# Shaping a minibinder for an epoxide hydrolase domain protein

The target, a limonene-1,2-epoxide hydrolase domain-containing protein from Actinomycetes: MPSTDGEHIVHDFLTRMGPTPADVRRTMDAFLTDDCVWQNPGSPVCRGKQEIFALLPPGFARLELRFRHMATAGEAVLAERIESMYLADGTPIALNLKVMAAFELRNGRISAWRDYYDPTRLISESPDW

The starting minibinder, 85 residues long: MKLSDDEIVDEVIEALKDAFEKGEFTEKVQVYAGAVSFVEFASYSPEKYREKLIEAAAESLKEEGYPELTPEVLKKVYEKYKKLR

Backbone model:
Amino acid sequence: MPSTDGEHIVHDFLTRMGPTPADVRRTMDAFLTDDCVWQNPGSPVCRGKQEIFALLPPGFARLELRFRHMATAGEAVLAERIESMYLADGTPIALNLKVMAAFELRNGRISAWRDYYDPTRLISESPDW
Amino acid sequence: MKLSDDEIVDEVIEALKDAFEKGEFTEKVQVYAGAVSFVEFASYSPEKYREKLIEAAAESLKEEGYPELTPEVLKKVYEKYKKLR
């Protein structure tokens, strides 16, 4: 059954994710289960919050997420976002990256998080789709 | 005894290979994997950003207790790692 509670949780997660590394870690700690599995293209699967924190880009200073669309399909919440991430001096780690994600929840927290994007094209100068 | 850059590179590569074979990552090896993935992502970035990204990553890793992961070590690890894939 799709859950409007699940969609609200994922929406809050994505909108509270940033801008600073402390904000990111606080939001992940509050919204993810201790055993959350996070999967990113081209990166090792992370099992649990400690592995997830270790995968955060070293040196990042600012994360900007723009939430787009959301749908529930079975037990998954699907969410579309645009993401930019920067070093302190404004150098982009990612710029206008278009991401589709799937989330699964357990007891009101995210227990699975799968991002889908092209890891060879993290930089786009166009803010539009 | 202090390891040379090449000895550090070999240690990182062997640890990653062992972790991938076994499907088990220690905290240290997870940091190695994340660092290599980041250098790979930086390699796809426009040339004007690449060195700054790698330098910032190395400085951050140094502050986290991994001073051996210098920009030069990171580049060498990535070059060996991508040949294994």
């Amino acid at each position: 059954m799709p859950s409007t509670d699940g969609e609200h949780i994922v929406h809050d997660f994505l909108t509270r994710m940033g801008p600073t590394p402390a904000d990111v870690r606080r939001t992940m700690d509050a919204f993810l289960t201790d055993d959350c599995v996070w999967q990113n293209p081209g990166s090792p699967v992370c099992r649990g919050k400690q592995e997830i924190f270790a995968l955060l880009p070293p040196g990042f200073a600012r994360l900007e997420l723009r939430f787009r669309h959301m749908a529930t399909a079975g037990e998954a919440v699907l969410a579309e976002r645009i993401e930019s991430m920067y070093l302190a001096d404004g150098t982009p780690i990612a710029l206008n990256l278009k991401v589709m994600a799937a989330f699964e929840l357990r007891n009101g927290r995210i227990s699975a998080w799968r991002d889908y994007y092209d890891p060879t094209r993290l930089i786009s100068e166009s803010p539009d789709w | 005894m202090k390891l040379s850059d090449d000895e550090i590179v070999d240690e990182v590569i062997e640890a990653l290979k062992d972790a991938f074979e076994k499907g088990e990552f220690t905290e240290k090896v997870q940091v190695y994997a994340g660092a290599v993935s980041f250098v790979e992502f930086a390699s796809y970035s426009p040339e004007k950003y690449r060195e700054k990204l790698i330098e910032a990553a190395a400085e951050s890793l140094k502050e986290e207790g991994y001073p051996e992961l210098t920009p030069e070590v990171l580049k060498k690890v990535y070059e060996k790692y991508k040949k294994l894939r």

The site consists mostly of loops rich in proline and other nonpolar residues. At the start, binder helix 2 meets target Glu51, helix 3 reaches from target Pro57 to Leu122, and helix 4 covers target Pro58 and the stretch from Leu87 to Ile93.

All structures and binding outcomes here are computed, not measured. Each step mutates the best design so far, and only improvements carry forward.

## Helix 4 and its surroundings

Binder Leu61 only grazes target Pro58. What is the net effect of Leu61Glu on binding?

A net loss is predicted. Glu61 makes no lasting target contact, and its charge probably suits the edge of a proline ring less well than leucine does.

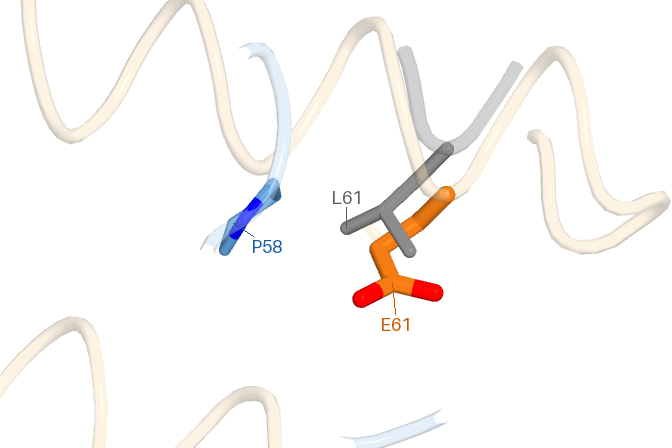
Leu61Glu beside target Pro58, with the old side chain gray, the new one orange and target residues blue. Here and below, any dashes link polar atoms that lie close in one sampled model; the text goes by what most predictions agree on, which may be fewer bonds.

Binder Glu40 brushes target Gly42, Leu53 rests against target Leu87, Thr91 and Ile93, and Ala56 also meets that leucine. Which binds more strongly, the starting design or a variant with Glu40Gln, Leu53Phe and Ala56Gly?

The starting design is predicted to bind far more strongly. The variant cannot be placed reliably. Crowding by phenylalanine or a helix weakened by glycine could contribute, but this step cannot separate the mutations.

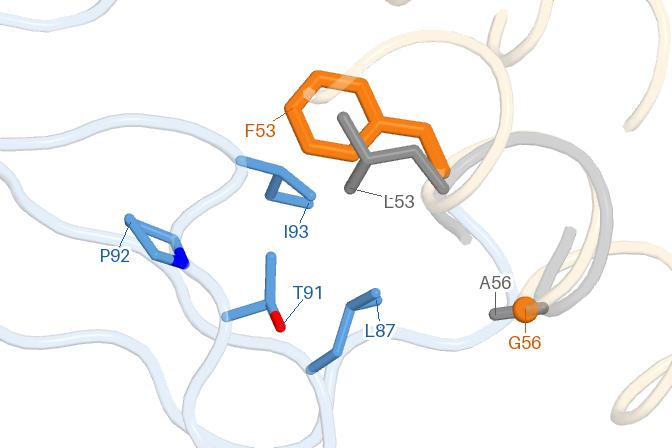
Leu53Phe and Ala56Gly with target Leu87, Thr91, Pro92 and Ile93.

Does Leu53Lys alone, replacing the binder leucine that touches target Leu87, Thr91 and Ile93, tighten or loosen the complex?

It greatly loosens the modelled complex. No dependable binding arrangement emerges, plausibly because burying a charge in this largely nonpolar patch is costly.

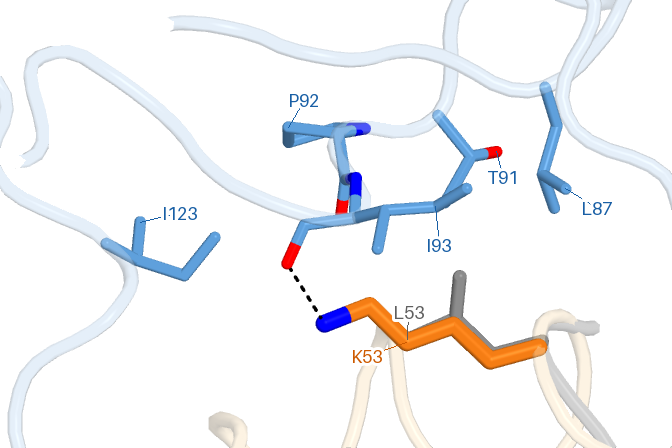
Leu53Lys with target Leu87, Thr91 and Ile93.

## Helix 2 and the target helix

Binder Gln30 lies against target Glu51. What is the net effect of Gln30Met?

A net gain in binding is predicted, and the mutation is kept. Met30 still touches target Glu51 and adds Pro44 and Ala54, suggesting that a flexible nonpolar chain fills this space better. Elsewhere, binder Ser37 gains a hydrogen bond to the target's Gly42 backbone, and binder Leu61 settles against target Pro58.

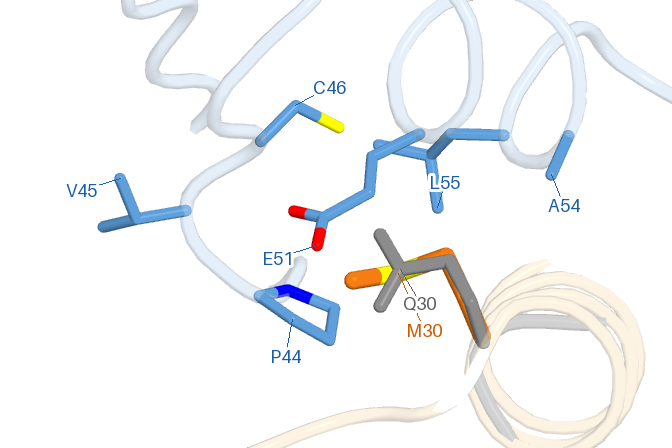
Gln30Met with target Pro44, Glu51 and Ala54.

## Around the loop between helices 3 and 4

Ser45, in this binder loop, lightly touches target Ile123. How does Ser45Leu rank against the best design so far?

Its predicted binding is far weaker. The variant has no reliable placement, so contacts offer no explanation. The loop may need a small or polar residue to turn properly.

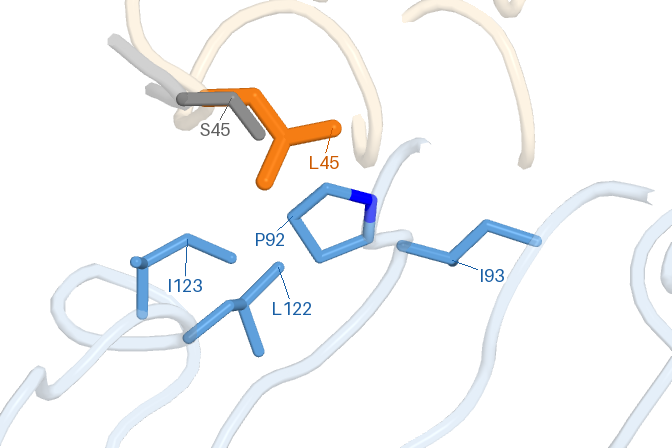
Ser45Leu near target Pro92, Ile93, Leu122 and Ile123.

Binder Tyr49, on helix 4, spans target Thr91, Pro92 and Ile123. Does Tyr49Leu tighten or loosen the complex?

It loosens the computed complex. Leu49 reaches only target Pro92, and binder Ser37 loses its hydrogen bond. The broad ring seems to bridge two target loops in a way that leucine cannot.

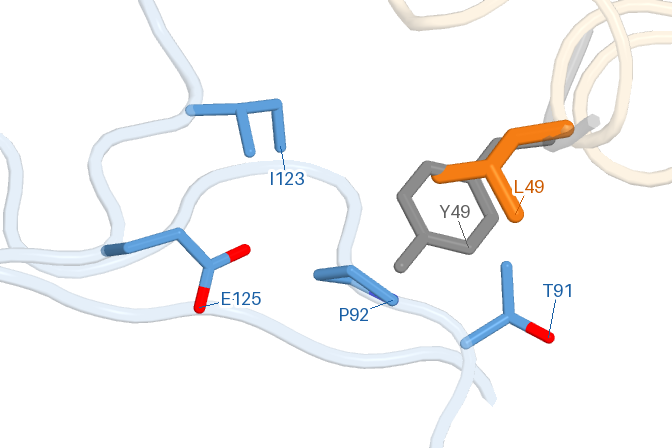
Tyr49Leu with target Thr91, Pro92 and Ile123.

Binder Ser37 and Ser60 hydrogen-bond to the target backbone at Gly42 and Gly59 respectively, with Ser60 also touching target Pro58. Binder Lys52 forms a salt bridge with target Asp89. What is the net effect of Ser37Asn, Lys52Glu and Ser60Glu?

Binding is expected to fall. Asn37 bonds to target Ser43 instead, Glu60 keeps contact but loses the hydrogen bond, and Glu52 puts a negative charge beside target Asp89. Repulsion is a plausible contributor, though it is not tested alone.

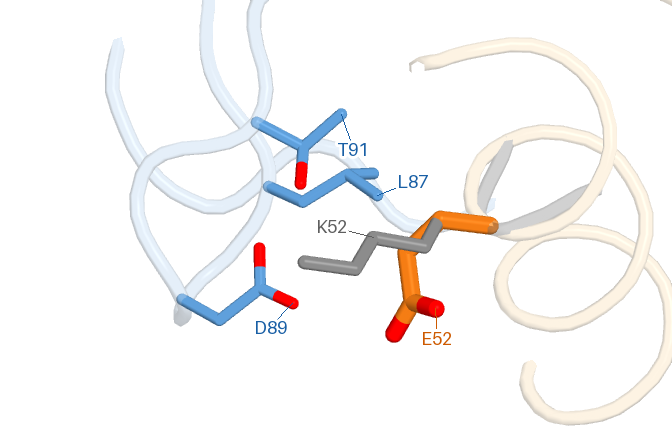
Lys52Glu with target Leu87, Asp89 and Thr91.

Binder Phe41, on helix 3, leans on target Pro119 and Leu122, while Pro46 in the binder loop meets target Ile123. How does Phe41Gln with Pro46Lys rank against the best design so far?

The variant appears stronger in the model, and both mutations carry forward. Gln41 retains target Leu122 and Lys46 forms a salt bridge with target Glu125, although binder Tyr49 leaves target Ile123. The charge pair may outweigh the lost packing, but either mutation could be responsible.

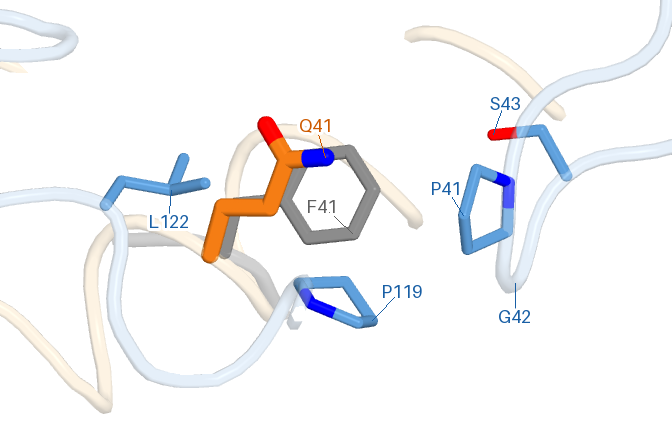
Phe41Gln with target Ser43, Pro119 and Leu122.

## The nonpolar patch around target Pro58, Leu87 and Ile93

Binder Leu53 still sits against target Leu87, Thr91 and Ile93. Does Leu53Phe by itself tighten or loosen the complex?

The modelled complex becomes much looser. Phe53 keeps those partners and adds target Pro92, so the contacts do not explain the loss. Taken with the lysine result, this suggests that both leucine's shape and its nonpolar character matter.

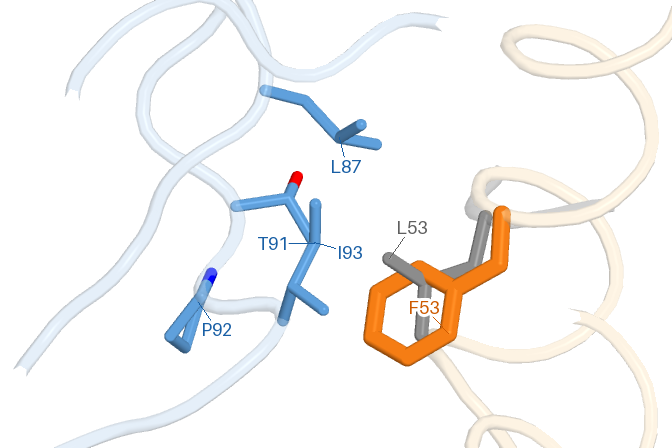
Leu53Phe with target Leu87, Thr91, Pro92 and Ile93.

Binder Phe20 on helix 1 and Phe25 in the following loop touch target Pro44, while Phe38 on helix 3 meets target Pro57, Pro58 and Ile93. What is the net effect of Phe20Tyr, Phe25Leu and Phe38Tyr?

The prediction is a net loss. Tyr38 keeps its partners, but Tyr20 and Leu25 have no stable hold on the target. Reduced cover over target Pro44 may be the cause, though the three effects are entangled.

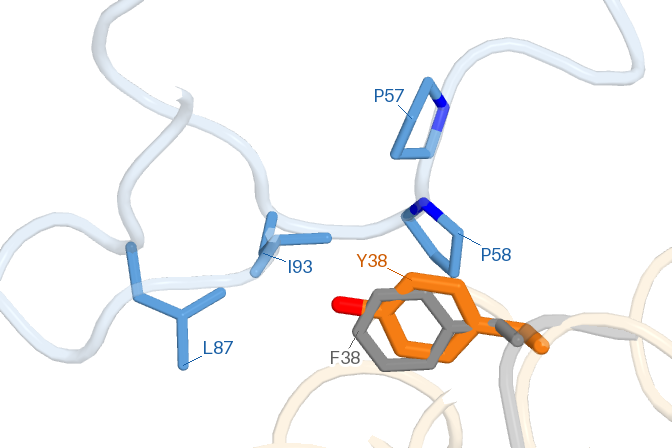
Phe38Tyr with target Pro57, Pro58 and Ile93.

Binder Met30 now touches target Pro44, Cys46, Glu51 and Ala54, loop residue Ala33 shares that proline, and Phe38 meets target Pro57, Pro58 and Ile93. Which binds more strongly, the best design so far or a variant with Met30Phe, Ala33Ser and Phe38Leu?

The best design so far leads by a wide predicted margin. Ser33 holds target Pro44, but Phe30 loses target Ala54 and Leu38 loses target Ile93. Poorer fit at either place could contribute.

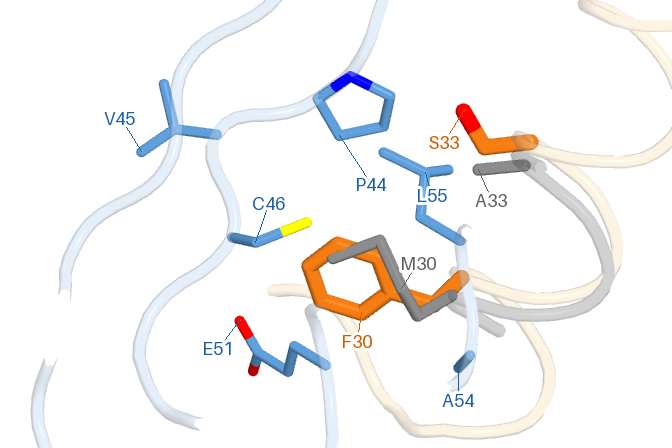
Met30Phe and Ala33Ser with target Pro44, Cys46, Glu51 and Ala54.

Does Phe38Trp, enlarging the binder ring that lies against target Pro57, Pro58 and Ile93, tighten or loosen the complex?

It sharply loosens the predicted complex. Trp38 keeps these contacts and even hydrogen-bonds to the target's Leu55 backbone, but binder Val31 parts from target Ala54. The larger ring may disturb nearby packing at a cost that the new bond cannot repay.

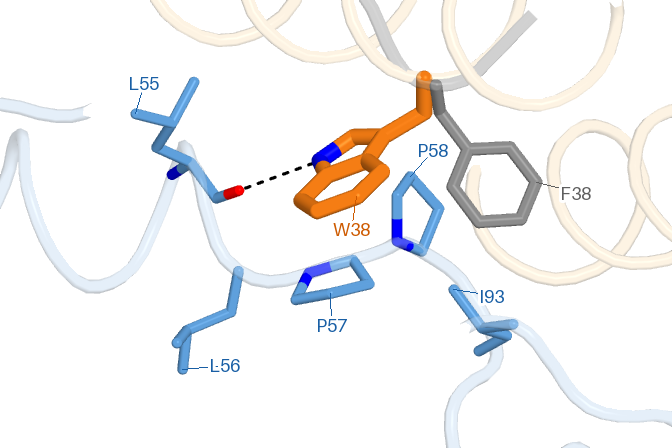
Phe38Trp with target Leu55, Pro57, Pro58 and Ile93.

Binder Phe38 covers that same patch, Tyr44 on helix 3 touches target Thr120, and Ser60 engages target Pro58 and Gly59. What is the net effect of Phe38Leu, Tyr44Lys and Ser60Gln?

A large loss of binding is computed. Leu38 retains only target Pro58, Lys44 skims target Pro119 and Thr120, and Gln60 touches target Gly59 without the hydrogen bond. The cost may be spread across these thinner contacts.

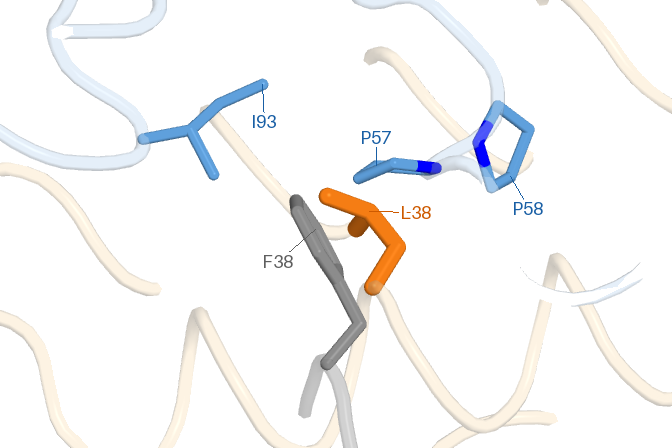
Phe38Leu with target Pro57, Pro58 and Ile93.

Binder Ala56, on helix 4, nestles against target Leu87. How does Ala56Tyr rank against the best design so far?

It is expected to bind far more weakly. The model finds no convincing way to seat it, probably because the helix runs too close to the target to admit a ring.

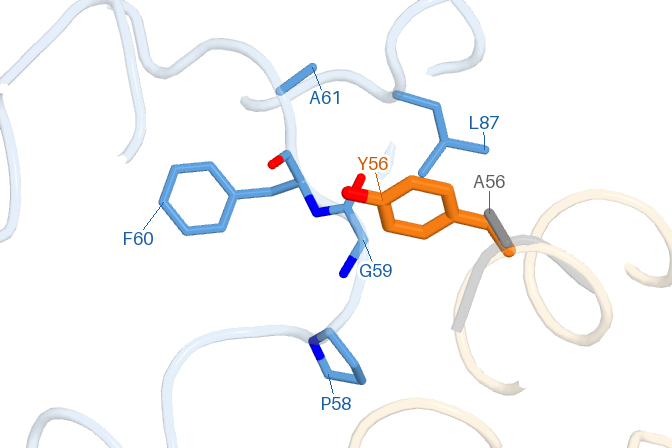
Ala56Tyr laid onto the earlier design's pose, with target Pro58, Gly59, Phe60 and Leu87.

## The interface edges and the target's Pro44 loop

Binder Ala33 touches target Pro44, Lys46 pairs with target Glu125, and Lys75 on binder helix 5 has no regular target partner. Do Ala33Pro, Lys46Pro and Lys75Met tighten or loosen the complex?

They tighten the modelled complex, and all are kept. The binder shifts: Pro33 meets target Ala54, the restored Pro46 meets target Ile123, and Met75 stays out of contact. Binder Gly23 and Phe25 gain backbone-to-backbone hydrogen bonds with target Val45, and binder Glu24 forms a salt bridge with target Arg47.

Some packing is lost, including binder Met30 on target Pro44 and binder Phe38 on target Pro57. Stiffer loops may favor the new position, but no mutation earns individual credit.

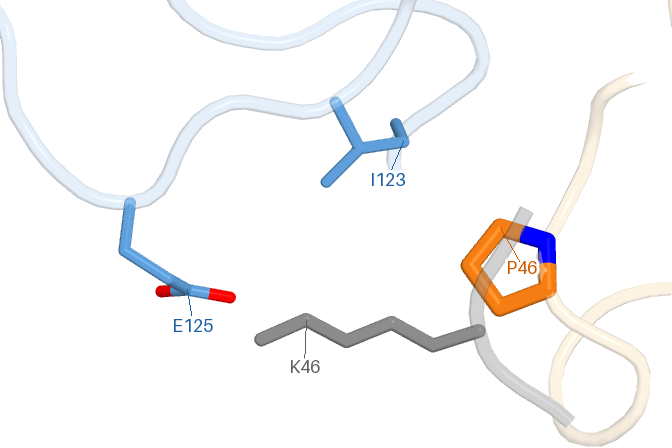
Lys46Pro with target Ile123 and Glu125.

Binder Met30 now lies along target Gln50, Glu51 and Ala54, Tyr49 covers target Thr91 and Pro92, and Ala57 on helix 4 touches target Pro58. What is the net effect of Met30Phe, Tyr49Gln and Ala57Ser?

Predicted binding drops steeply. Phe30 keeps its partners and Ser57 adds a hydrogen bond to the target's Pro58 backbone. However, Gln49 loses target Pro92, and binder Phe25 loses its backbone bond. Removing the tyrosine ring may contribute, as Tyr49Leu suggests.

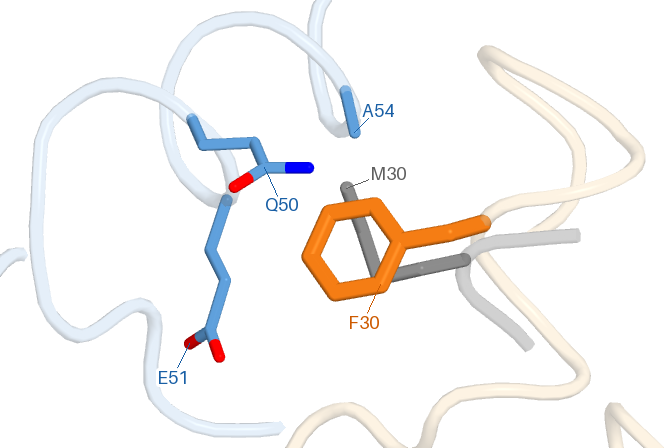
Met30Phe with target Gln50, Glu51 and Ala54.

Binder Phe20 rests on target Pro44. Which binds more strongly, Phe20Met or the best design so far?

The best design so far is predicted to be stronger. Met20 only brushes the proline, and binder Phe25 and Met30 lose target Glu51, despite gains elsewhere. A flat aromatic face probably suits this proline better than a flexible chain.

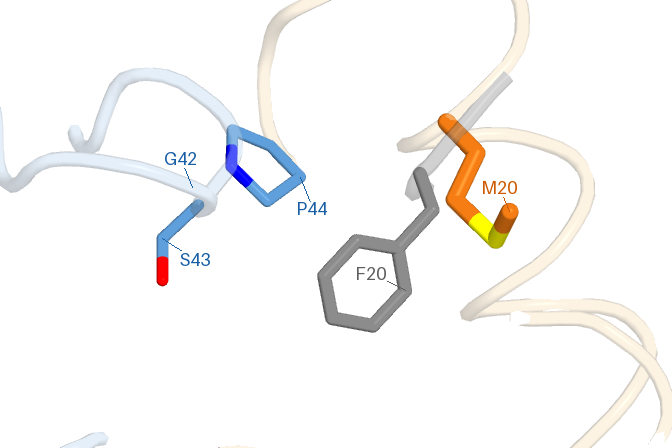
Phe20Met with target Gly42, Ser43 and Pro44.

Binder Glu40, on helix 3, touches and hydrogen-bonds to target Ser43. Does Glu40Lys tighten or loosen the complex?

It loosens the computed complex greatly. Lys40 bonds to target Ser43, Tyr117 and the Pro41 backbone, but the binder loses Phe20's packing, Glu24's salt bridge and Phe25's backbone bond. The local gains seem to come at the expense of the neighboring loop's grip.

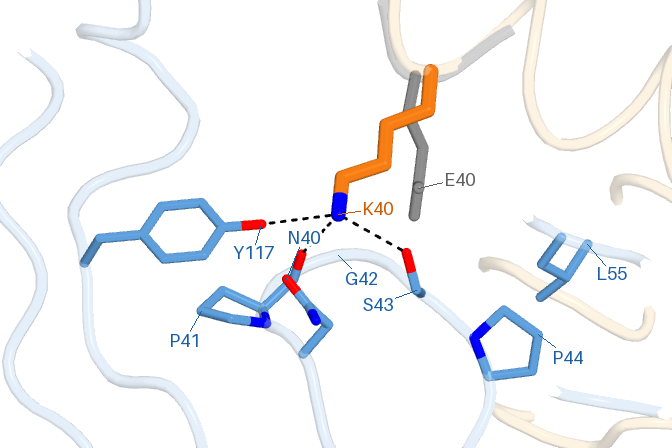
Glu40Lys with target Pro41, Ser43, Pro44 and Tyr117.

## The whole interface

The best design overall comes from the Ala33Pro, Lys46Pro and Lys75Met step and is predicted to bind far better than the start. Its net mutations are Gln30Met, Ala33Pro, Phe41Gln and Lys75Met.

Its sequence: MKLSDDEIVDEVIEALKDAFEKGEFTEKVMVYPGAVSFVEQASYSPEKYREKLIEAAAESLKEEGYPELTPEVLMKVYEKYKKLR

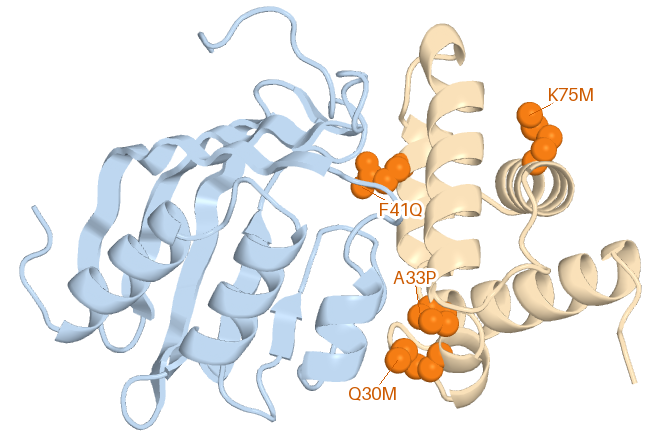
The final complex, with the target pale blue, the binder pale orange and side chains that differ from the start as orange spheres.

On binder helix 4, the predictions favor closely fitted side chains: leucine at 53 and a small alanine at 56 against target Leu87, tyrosine at 49 over target Thr91 and Pro92, and nonpolar Leu61 beside target Pro58. Binder Lys52 opposite target Asp89 and Ser60 at the target's Gly59 backbone also look useful, on evidence from combined mutations.

Around the target's Pro44 loop and adjoining helix, they favor aromatic rings at binder position 20 and probably 25, methionine at 30, and glutamate over lysine at 40. The preferred pose pairs the binder backbone with target Val45 and binder Glu24 with target Arg47. Binder Pro33, Gln41 and Met75 are supported only as members of groups. Phenylalanine remains preferred at 38, although it is not a steady contact in the final pose.

The predictions argue against extra bulk at binder positions 38, 45, 53 and 56, and against charge at 53 or 61. They also caution against gaining a hydrogen bond at the cost of the surrounding fit.